Substitutions in a nanobody designed against a Bsp6I family endonuclease

The target is a Bsp6I family type II restriction endonuclease from Mycoplasmatota.

Target sequence: MQTSSFRRRKRRCNLKRWKKIQIKGTSNFNTDLTSFGPRSEFDILEFLRLDIDEDKFYCYRIDIDDLKKIMVNEKESFHAKHSTGQRPRFSIIKKIIIPKDCKEYAIIDLNTGEVIKS

Starting nanobody, numbered sequentially rather than by an antibody scheme: EVQLVESGGGLVQAGESLRLSCAASGSISSVIVMGWYRQPPGKQREGVAAIFFATHARYAESVKGRFAISKANAKNTVYLQMNSLRPEDTAVYYCKVSDLGGNYWGQGTQVTVSS

Backbone model:
Amino acid sequence: MQTSSFRRRKRRCNLKRWKKIQIKGTSNFNTDLTSFGPRSEFDILEFLRLDIDEDKFYCYRIDIDDLKKIMVNEKESFHAKHSTGQRPRFSIIKKIIIPKDCKEYAIIDLNTGEVIKS
Amino acid sequence: EVQLVESGGGLVQAGESLRLSCAASGSISSVIVMGWYRQPPGKQREGVAAIFFATHARYAESVKGRFAISKANAKNTVYLQMNSLRPEDTAVYYCKVSDLGGNYWGQGTQVTVSS
């Protein structure tokens, strides 16, 4: 009888809890160097990956629990740096998007303003 | 569903300024794009300015340097500051909001710029 994931998802939707969103974006598709404030509080990272050739944003959501586990260098996780007052600074593209084959949840055409759900 | 309330249109002389407002309300889960489109007399509707995730703005070439789009996060309200207005800016201006649930349009507000 395991519906705990369904119950947690259903409770979040049904409770209409406000999630705190941190937005970060890039100026190009293949590289970034994304920085986070020390001990900043957020639940979801919205990551906007700009493809300047297509003039589109590829949009990704990364849960804070998943972000906490990412090794920002050989010795330190995001959580370790962030929770102790340091500023994690690393590539979301190279450390998360590419290695985990993350799929965008939406693509935004910057010329038309259209939002295409994936 | 999303409800849009536009205001700020009117009749002005060339060179003057107007500020359009569009307040989005209702069941907004996540607003991705807010923007302004316009339909000049006898012409097709065209994009004017859009703001993406309340941070990135894009402008039609004809309005760059004269118009500025901004967003008040606390109200889900987007503004279009229109400076140095010209007769060719005469149009019905429409607010548009997009999220994952769809695209929503306002009813439009008339802007008329006399020479």

All structures are generated by a model, and all effects on binding are predicted from them rather than measured.

(1) The first variant combines Phe52Val in CDR2 with Leu100Val in CDR3 and is disfavored relative to the starting design, which remains the reference. In that design, binder Phe52 rests against target Ile108, Leu110 and Gly113, while binder Leu100 lies against target Tyr105 and Lys117. The variant cannot be placed reliably on the target. The shorter valines plausibly cover less nonpolar surface, but their separate effects are unknown.

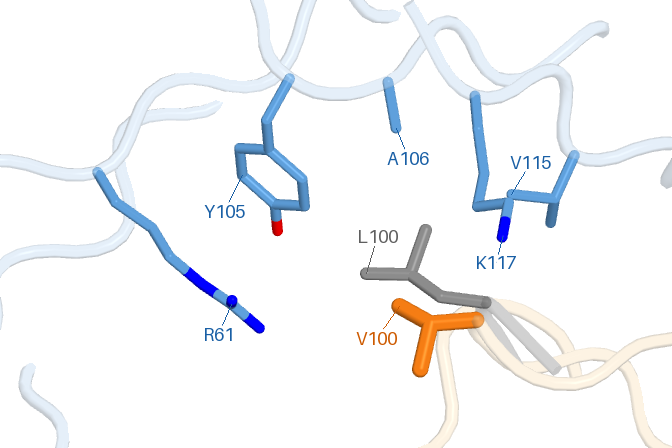
Leu100Val near target Tyr105 and Lys117, with the variant overlaid on the earlier pose, the old side chain in gray, the new one in orange and target residues in blue. The close-ups each come from a single predicted structure, whose polar contacts are dashed; the text goes by what most predictions agree on, which may be fewer bonds.

(2) Leu100Tyr, made alone in CDR3, is predicted to be harmful. The reference leucine meets target Tyr105 and Lys117, whereas the tyrosine variant has no dependable binding geometry. A rigid ring with a polar hydroxyl may fit this spot less well than a branched aliphatic chain. Leucine stays.

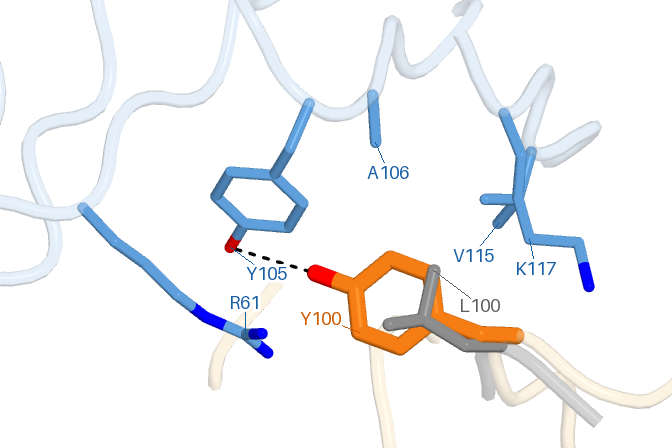
Leu100Tyr with target Arg61, Tyr105, Ala106, Val115 and Lys117.

(3) With Thr55Ile in CDR2, predicted affinity increases, and the variant becomes the reference. The threonine has no consistent target contact, while the isoleucine grazes target Ile23 and Leu48. Binder Phe53 meanwhile loses its contact with target Ile23. A fully nonpolar side chain probably suits these aliphatic neighbors better than a hydroxyl does, although such light contact is only a partial explanation.

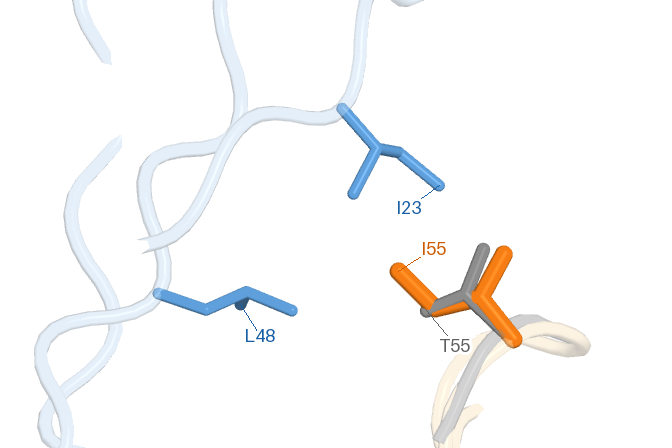
Thr55Ile beside target Ile23 and Leu48.

(4) Ile32Val in CDR1 and Arg58Asn in CDR2 are together expected to hurt, and neither is kept. In the reference, binder Ile32 contacts target Ile108 and Val115, and binder Arg58 forms a salt bridge with target Asp55 while leaning on target Leu110. The variant's placement is uncertain. Asparagine lacks the charge and reach of arginine, and valine is smaller than isoleucine, so either substitution could contribute.

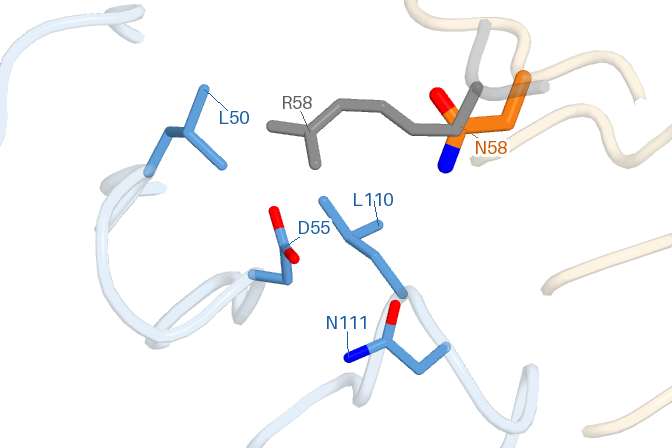
Arg58Asn with target Leu50, Asp55, Leu110 and Asn111.

(5) Ile32Leu in CDR1 is favored by the calculation and is carried forward. Leucine meets the same target residues as isoleucine, Ile108 and Val115. The difference appears nearby, where binder Val33 gains packing against target Ile108 and binder Phe53 renews its contact with that residue. Moving the side-chain branch away from the backbone may let these hydrophobic residues settle more closely onto the target's strands.

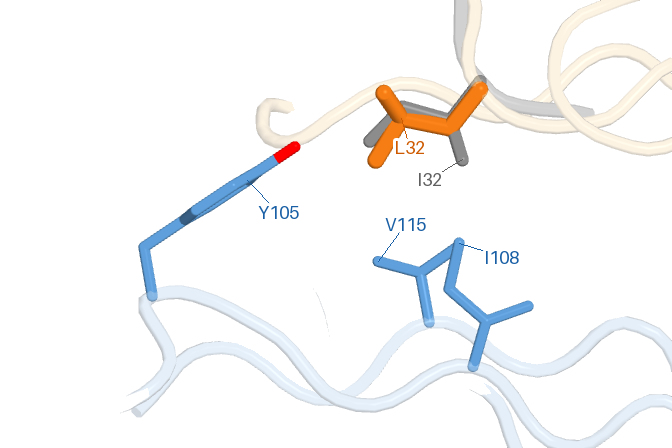
Ile32Leu among target Tyr105, Ile108 and Val115.

(6) Ser98Tyr in CDR3 is predicted to be very harmful, and the reference is unchanged. The serine only brushes target Gly113 and Val115, and the tyrosine variant yields no trustworthy model of the complex. A likely reason is crowding, since a small residue lying near the target's backbone may occupy a space too narrow for an aromatic ring.

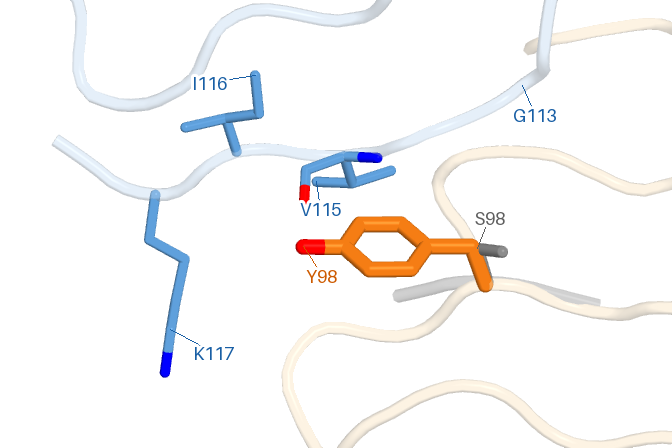
Ser98Tyr overlaid on the earlier pose, with target Gly113, Val115, Ile116 and Lys117.

(7) Pairing the CDR1 reversion Leu32Ile with Phe53Asp in CDR2 sharply decreases predicted affinity, so both are dropped. Binder Leu32 contacts target Ile108 and Val115 in the reference, and binder Phe53 spans target Glu46, Leu48, Cys59 and Ile108. No reliable arrangement emerges for the variant. The reversion undoes an earlier gain, and aspartate would put a negative charge on a largely nonpolar patch next to target Glu46. Both plausibly contribute, in unknown shares.

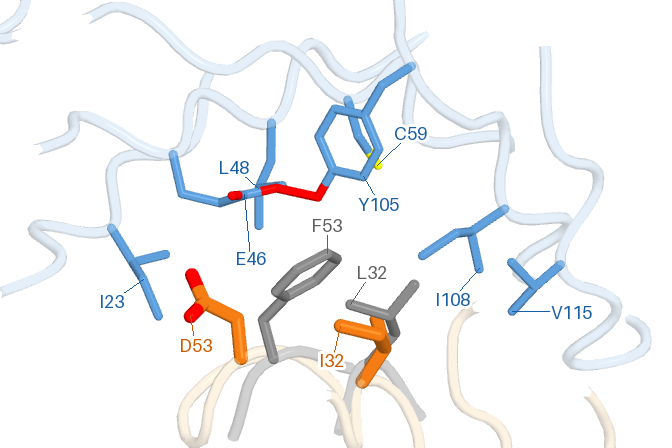
Phe53Asp and Leu32Ile overlaid on the earlier pose, with target residues including Glu46, Leu48, Ile108 and Val115.

(8) The calculation strongly disfavors Phe52Trp in CDR2 combined with Lys96Arg in CDR3, and the reference stands. Binder Phe52 fits against target Ile108, Leu110 and Gly113, while binder Lys96 just reaches target Thr112. The new contacts cannot be assigned with confidence. Each substitution preserves chemical class but adds bulk, which suggests limited room at one or both positions.

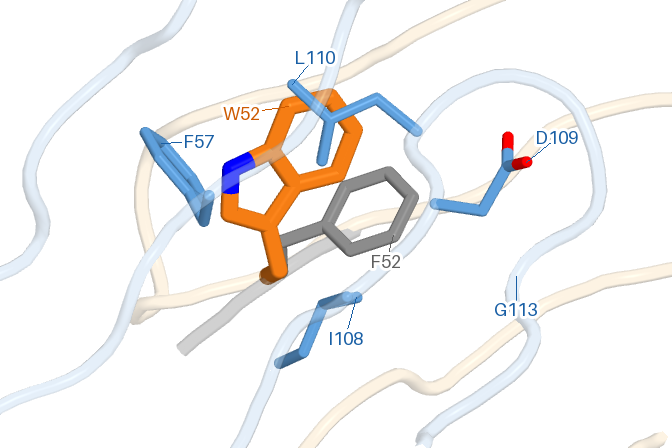
Phe52Trp overlaid on the earlier pose, near target Phe57, Ile108, Leu110 and Gly113.

(9) Ser30Asp in CDR1 and Gly101Glu in CDR3 are jointly predicted to be helpful, and both enter the reference. Binder Ser30 lightly touches target Arg61, but the aspartate forms no lasting contact despite its complementary charge. At binder position 101, glycine has no regular partner, whereas glutamate forms a salt bridge with target Lys117. That bridge is the more apparent explanation, although neither substitution is tested alone.

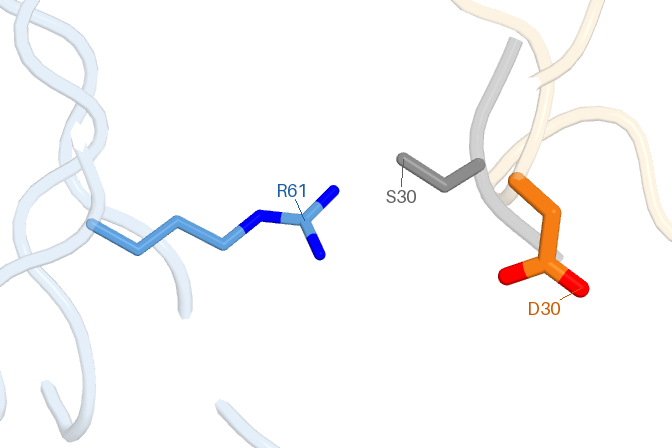
Ser30Asp and target Arg61.

(10) Phe53Leu in CDR2 is expected to hurt and is not retained. The phenylalanine covers target Glu46, Leu48, Cys59 and Ile108, of which leucine keeps only Leu48. Binder Ile55 picks up packing against target Leu48, and binder Phe52 loses contact with target Gly113. Hydrophobic character alone seems insufficient here, probably because the broad ring reaches across more of the surface.

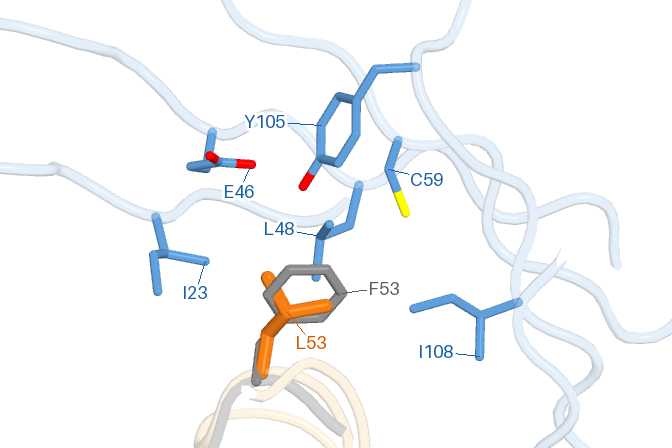
Phe53Leu with target residues including Glu46, Leu48, Cys59 and Ile108.

(11) Predicted affinity decreases greatly with Leu100Asn in CDR3, so leucine is kept. Asparagine trades the packing against target Tyr105 for a backbone hydrogen bond with target Lys117, and the salt bridge between binder Glu101 and that lysine disappears. The new polar contact apparently fails to compensate. Leucine may both cover the target's aromatic ring and help position the neighboring glutamate.

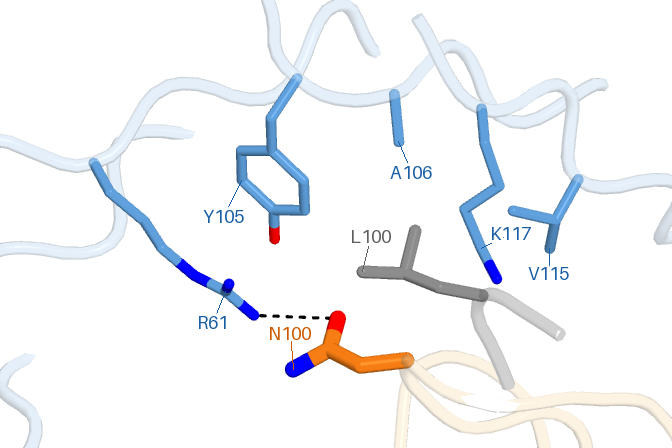
Leu100Asn with target Arg61, Tyr105, Ala106, Val115 and Lys117.

(12) Phe53Val in CDR2 is strongly disfavored, leaving the reference as it is. Like leucine at this position, valine retains target Leu48 but gives up target Glu46, Cys59 and Ile108. The contact partners therefore do not explain why its penalty is larger. Its shorter side chain may leave more of the ring's space unfilled.

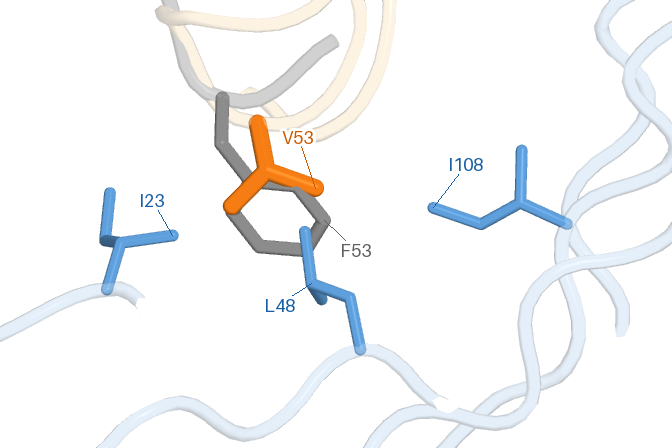
Phe53Val with target Ile23, Leu48 and Ile108, the earlier binder overlaid on the new pose.

(13) His56Phe and Ala57Leu, adjacent in CDR2, are together expected to help, and this variant becomes the reference. Binder His56 contacts only target Phe57, whereas the phenylalanine also reaches target Ile23 and Leu48. Binder position 57 has no persistent contact before or after. Elsewhere, binder framework residue Tyr37 gains packing against target Thr112 and a hydrogen bond to the backbone of target Gly113. Binder Lys96 gains a hydrogen bond to the backbone of target Thr112, while binder Phe52 loses contact with target Gly113. Wider nonpolar coverage is a plausible cause of the gain, but an indirect contribution from binder Leu57 cannot be excluded.

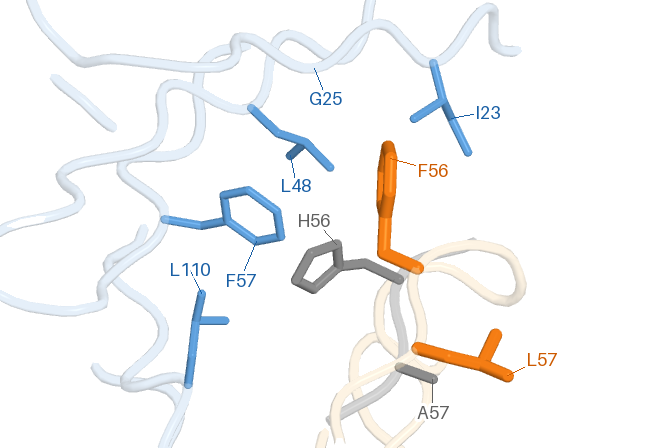
His56Phe and Ala57Leu with target Ile23, Gly25, Leu48, Phe57 and Leu110.

(14) Phe56Gln in CDR2 is predicted to be highly harmful and is discarded. Glutamine still meets target Phe57 but no longer contacts target Ile23 or Leu48. Because binder Leu57 remains in place, this variant isolates the importance of position 56. A flexible polar amide is presumably a poor replacement for a ring on this hydrophobic surface.

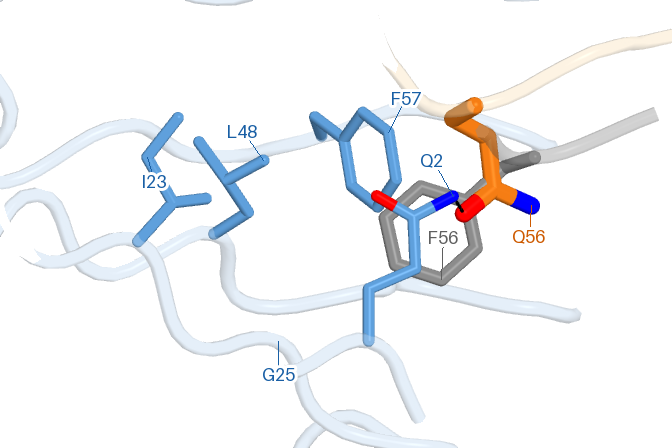
Phe56Gln near target Ile23, Leu48 and Phe57.

(15) With Phe56Glu in CDR2 and Asn103Ser in CDR3, predicted affinity decreases, and neither is adopted. Glutamate keeps target Phe57 and loses target Ile23 and Leu48. Binder Asn103 lies against target Glu114 and hydrogen bonds to the backbone of target Val115, while serine holds no steady contact. The contacts that binder Tyr37 and Lys96 gain in variant 13 also vanish, although binder Phe52 recovers target Gly113. With losses in both loops, the result cannot be assigned to either substitution.

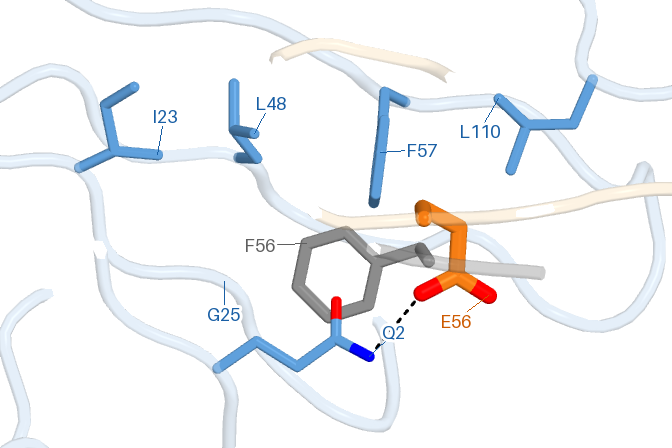
Phe56Glu near target Ile23, Leu48, Phe57 and Leu110.

(16) Asp99Leu in CDR3 is predicted to be harmless but brings no clear gain, so aspartate stays. Either side chain only skims target Val115, and the variant loses a hydrogen bond from binder Lys96 to the backbone of target Gly113. Tolerance of so different a side chain suggests that position 99 contributes little directly to the interface.

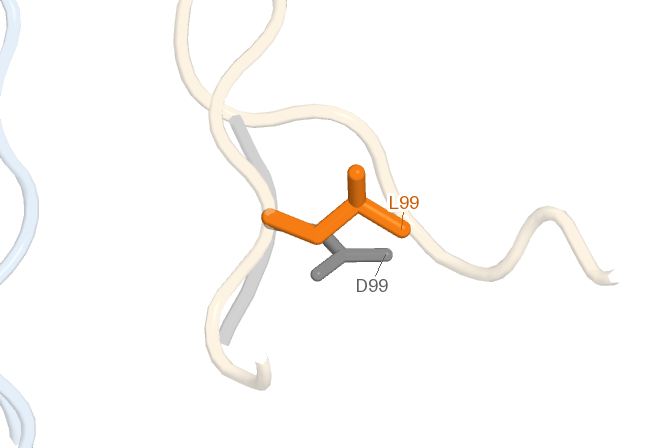
Asp99Leu, with no target residue close enough to be drawn.

(17) Ile55Val in CDR2 leaves predicted affinity about the same, and the reference keeps isoleucine. Packing against target Ile23 becomes a glancing contact with the shorter valine. Since valine resembles threonine in shape, this result and variant 3 suggest that nonpolar character matters more here than exact length.

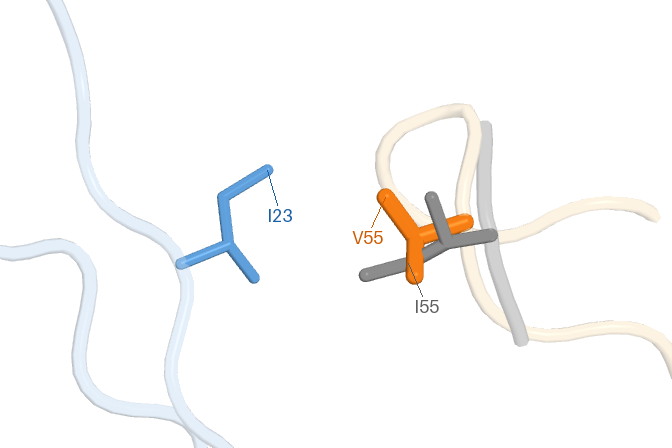
Ile55Val beside target Ile23.

The best design overall is variant 13, which carries Ser30Asp, Ile32Leu, Thr55Ile, His56Phe, Ala57Leu and Gly101Glu. The calculation favors it over the starting design by a wide margin, and its interface is modelled with confidence.

Final sequence: EVQLVESGGGLVQAGESLRLSCAASGSISDVLVMGWYRQPPGKQREGVAAIFFAIFLRYAESVKGRFAISKANAKNTVYLQMNSLRPEDTAVYYCKVSDLEGNYWGQGTQVTVSS

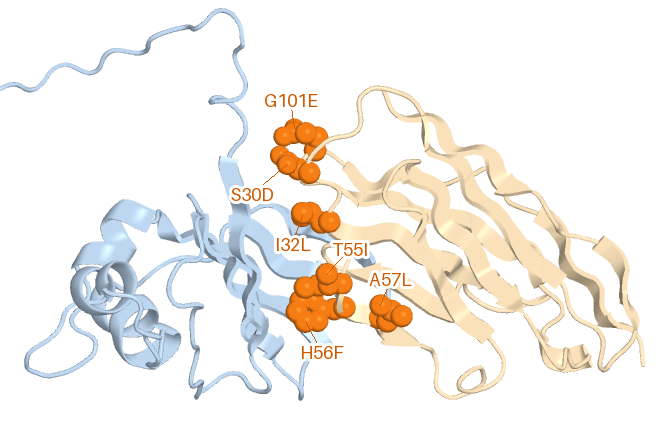
The whole final complex, with the target in pale blue, the binder in pale orange and side chains that differ from the start as orange spheres.

The predictions favor a binder that covers the nonpolar side chains of the target's strands. The clearest preferences are for phenylalanine at binder position 53, across target Glu46, Leu48, Cys59 and Ile108, and at binder position 56, against target Ile23, Leu48 and Phe57. Leucine is preferred at binder position 32, over target Ile108 and Val115, and at binder position 100, against target Tyr105. Binder position 55 accepts isoleucine or valine, and position 99 accepts aspartate or leucine.

The favored design also keeps binder Phe52 against target Ile108 and Leu110, and forms salt bridges from binder Arg58 to target Asp55 and from binder Glu101 to target Lys117. Binder Tyr37, Lys96, Ser98 and Asn103 hydrogen bond to the target backbone between Thr112 and Val115. Support for these features is less direct, resting mostly on modelled contacts and paired substitutions.

On the binder, the predictions argue against smaller side chains at position 53, polar ones at 56, tyrosine or asparagine at 100, and a bulky ring at 98. They also disfavor enlarging positions 52 and 96 together. Overall, they favor hydrophobic side chains sized to each patch, with polar groups placed where the target offers an opposite charge or an accessible backbone.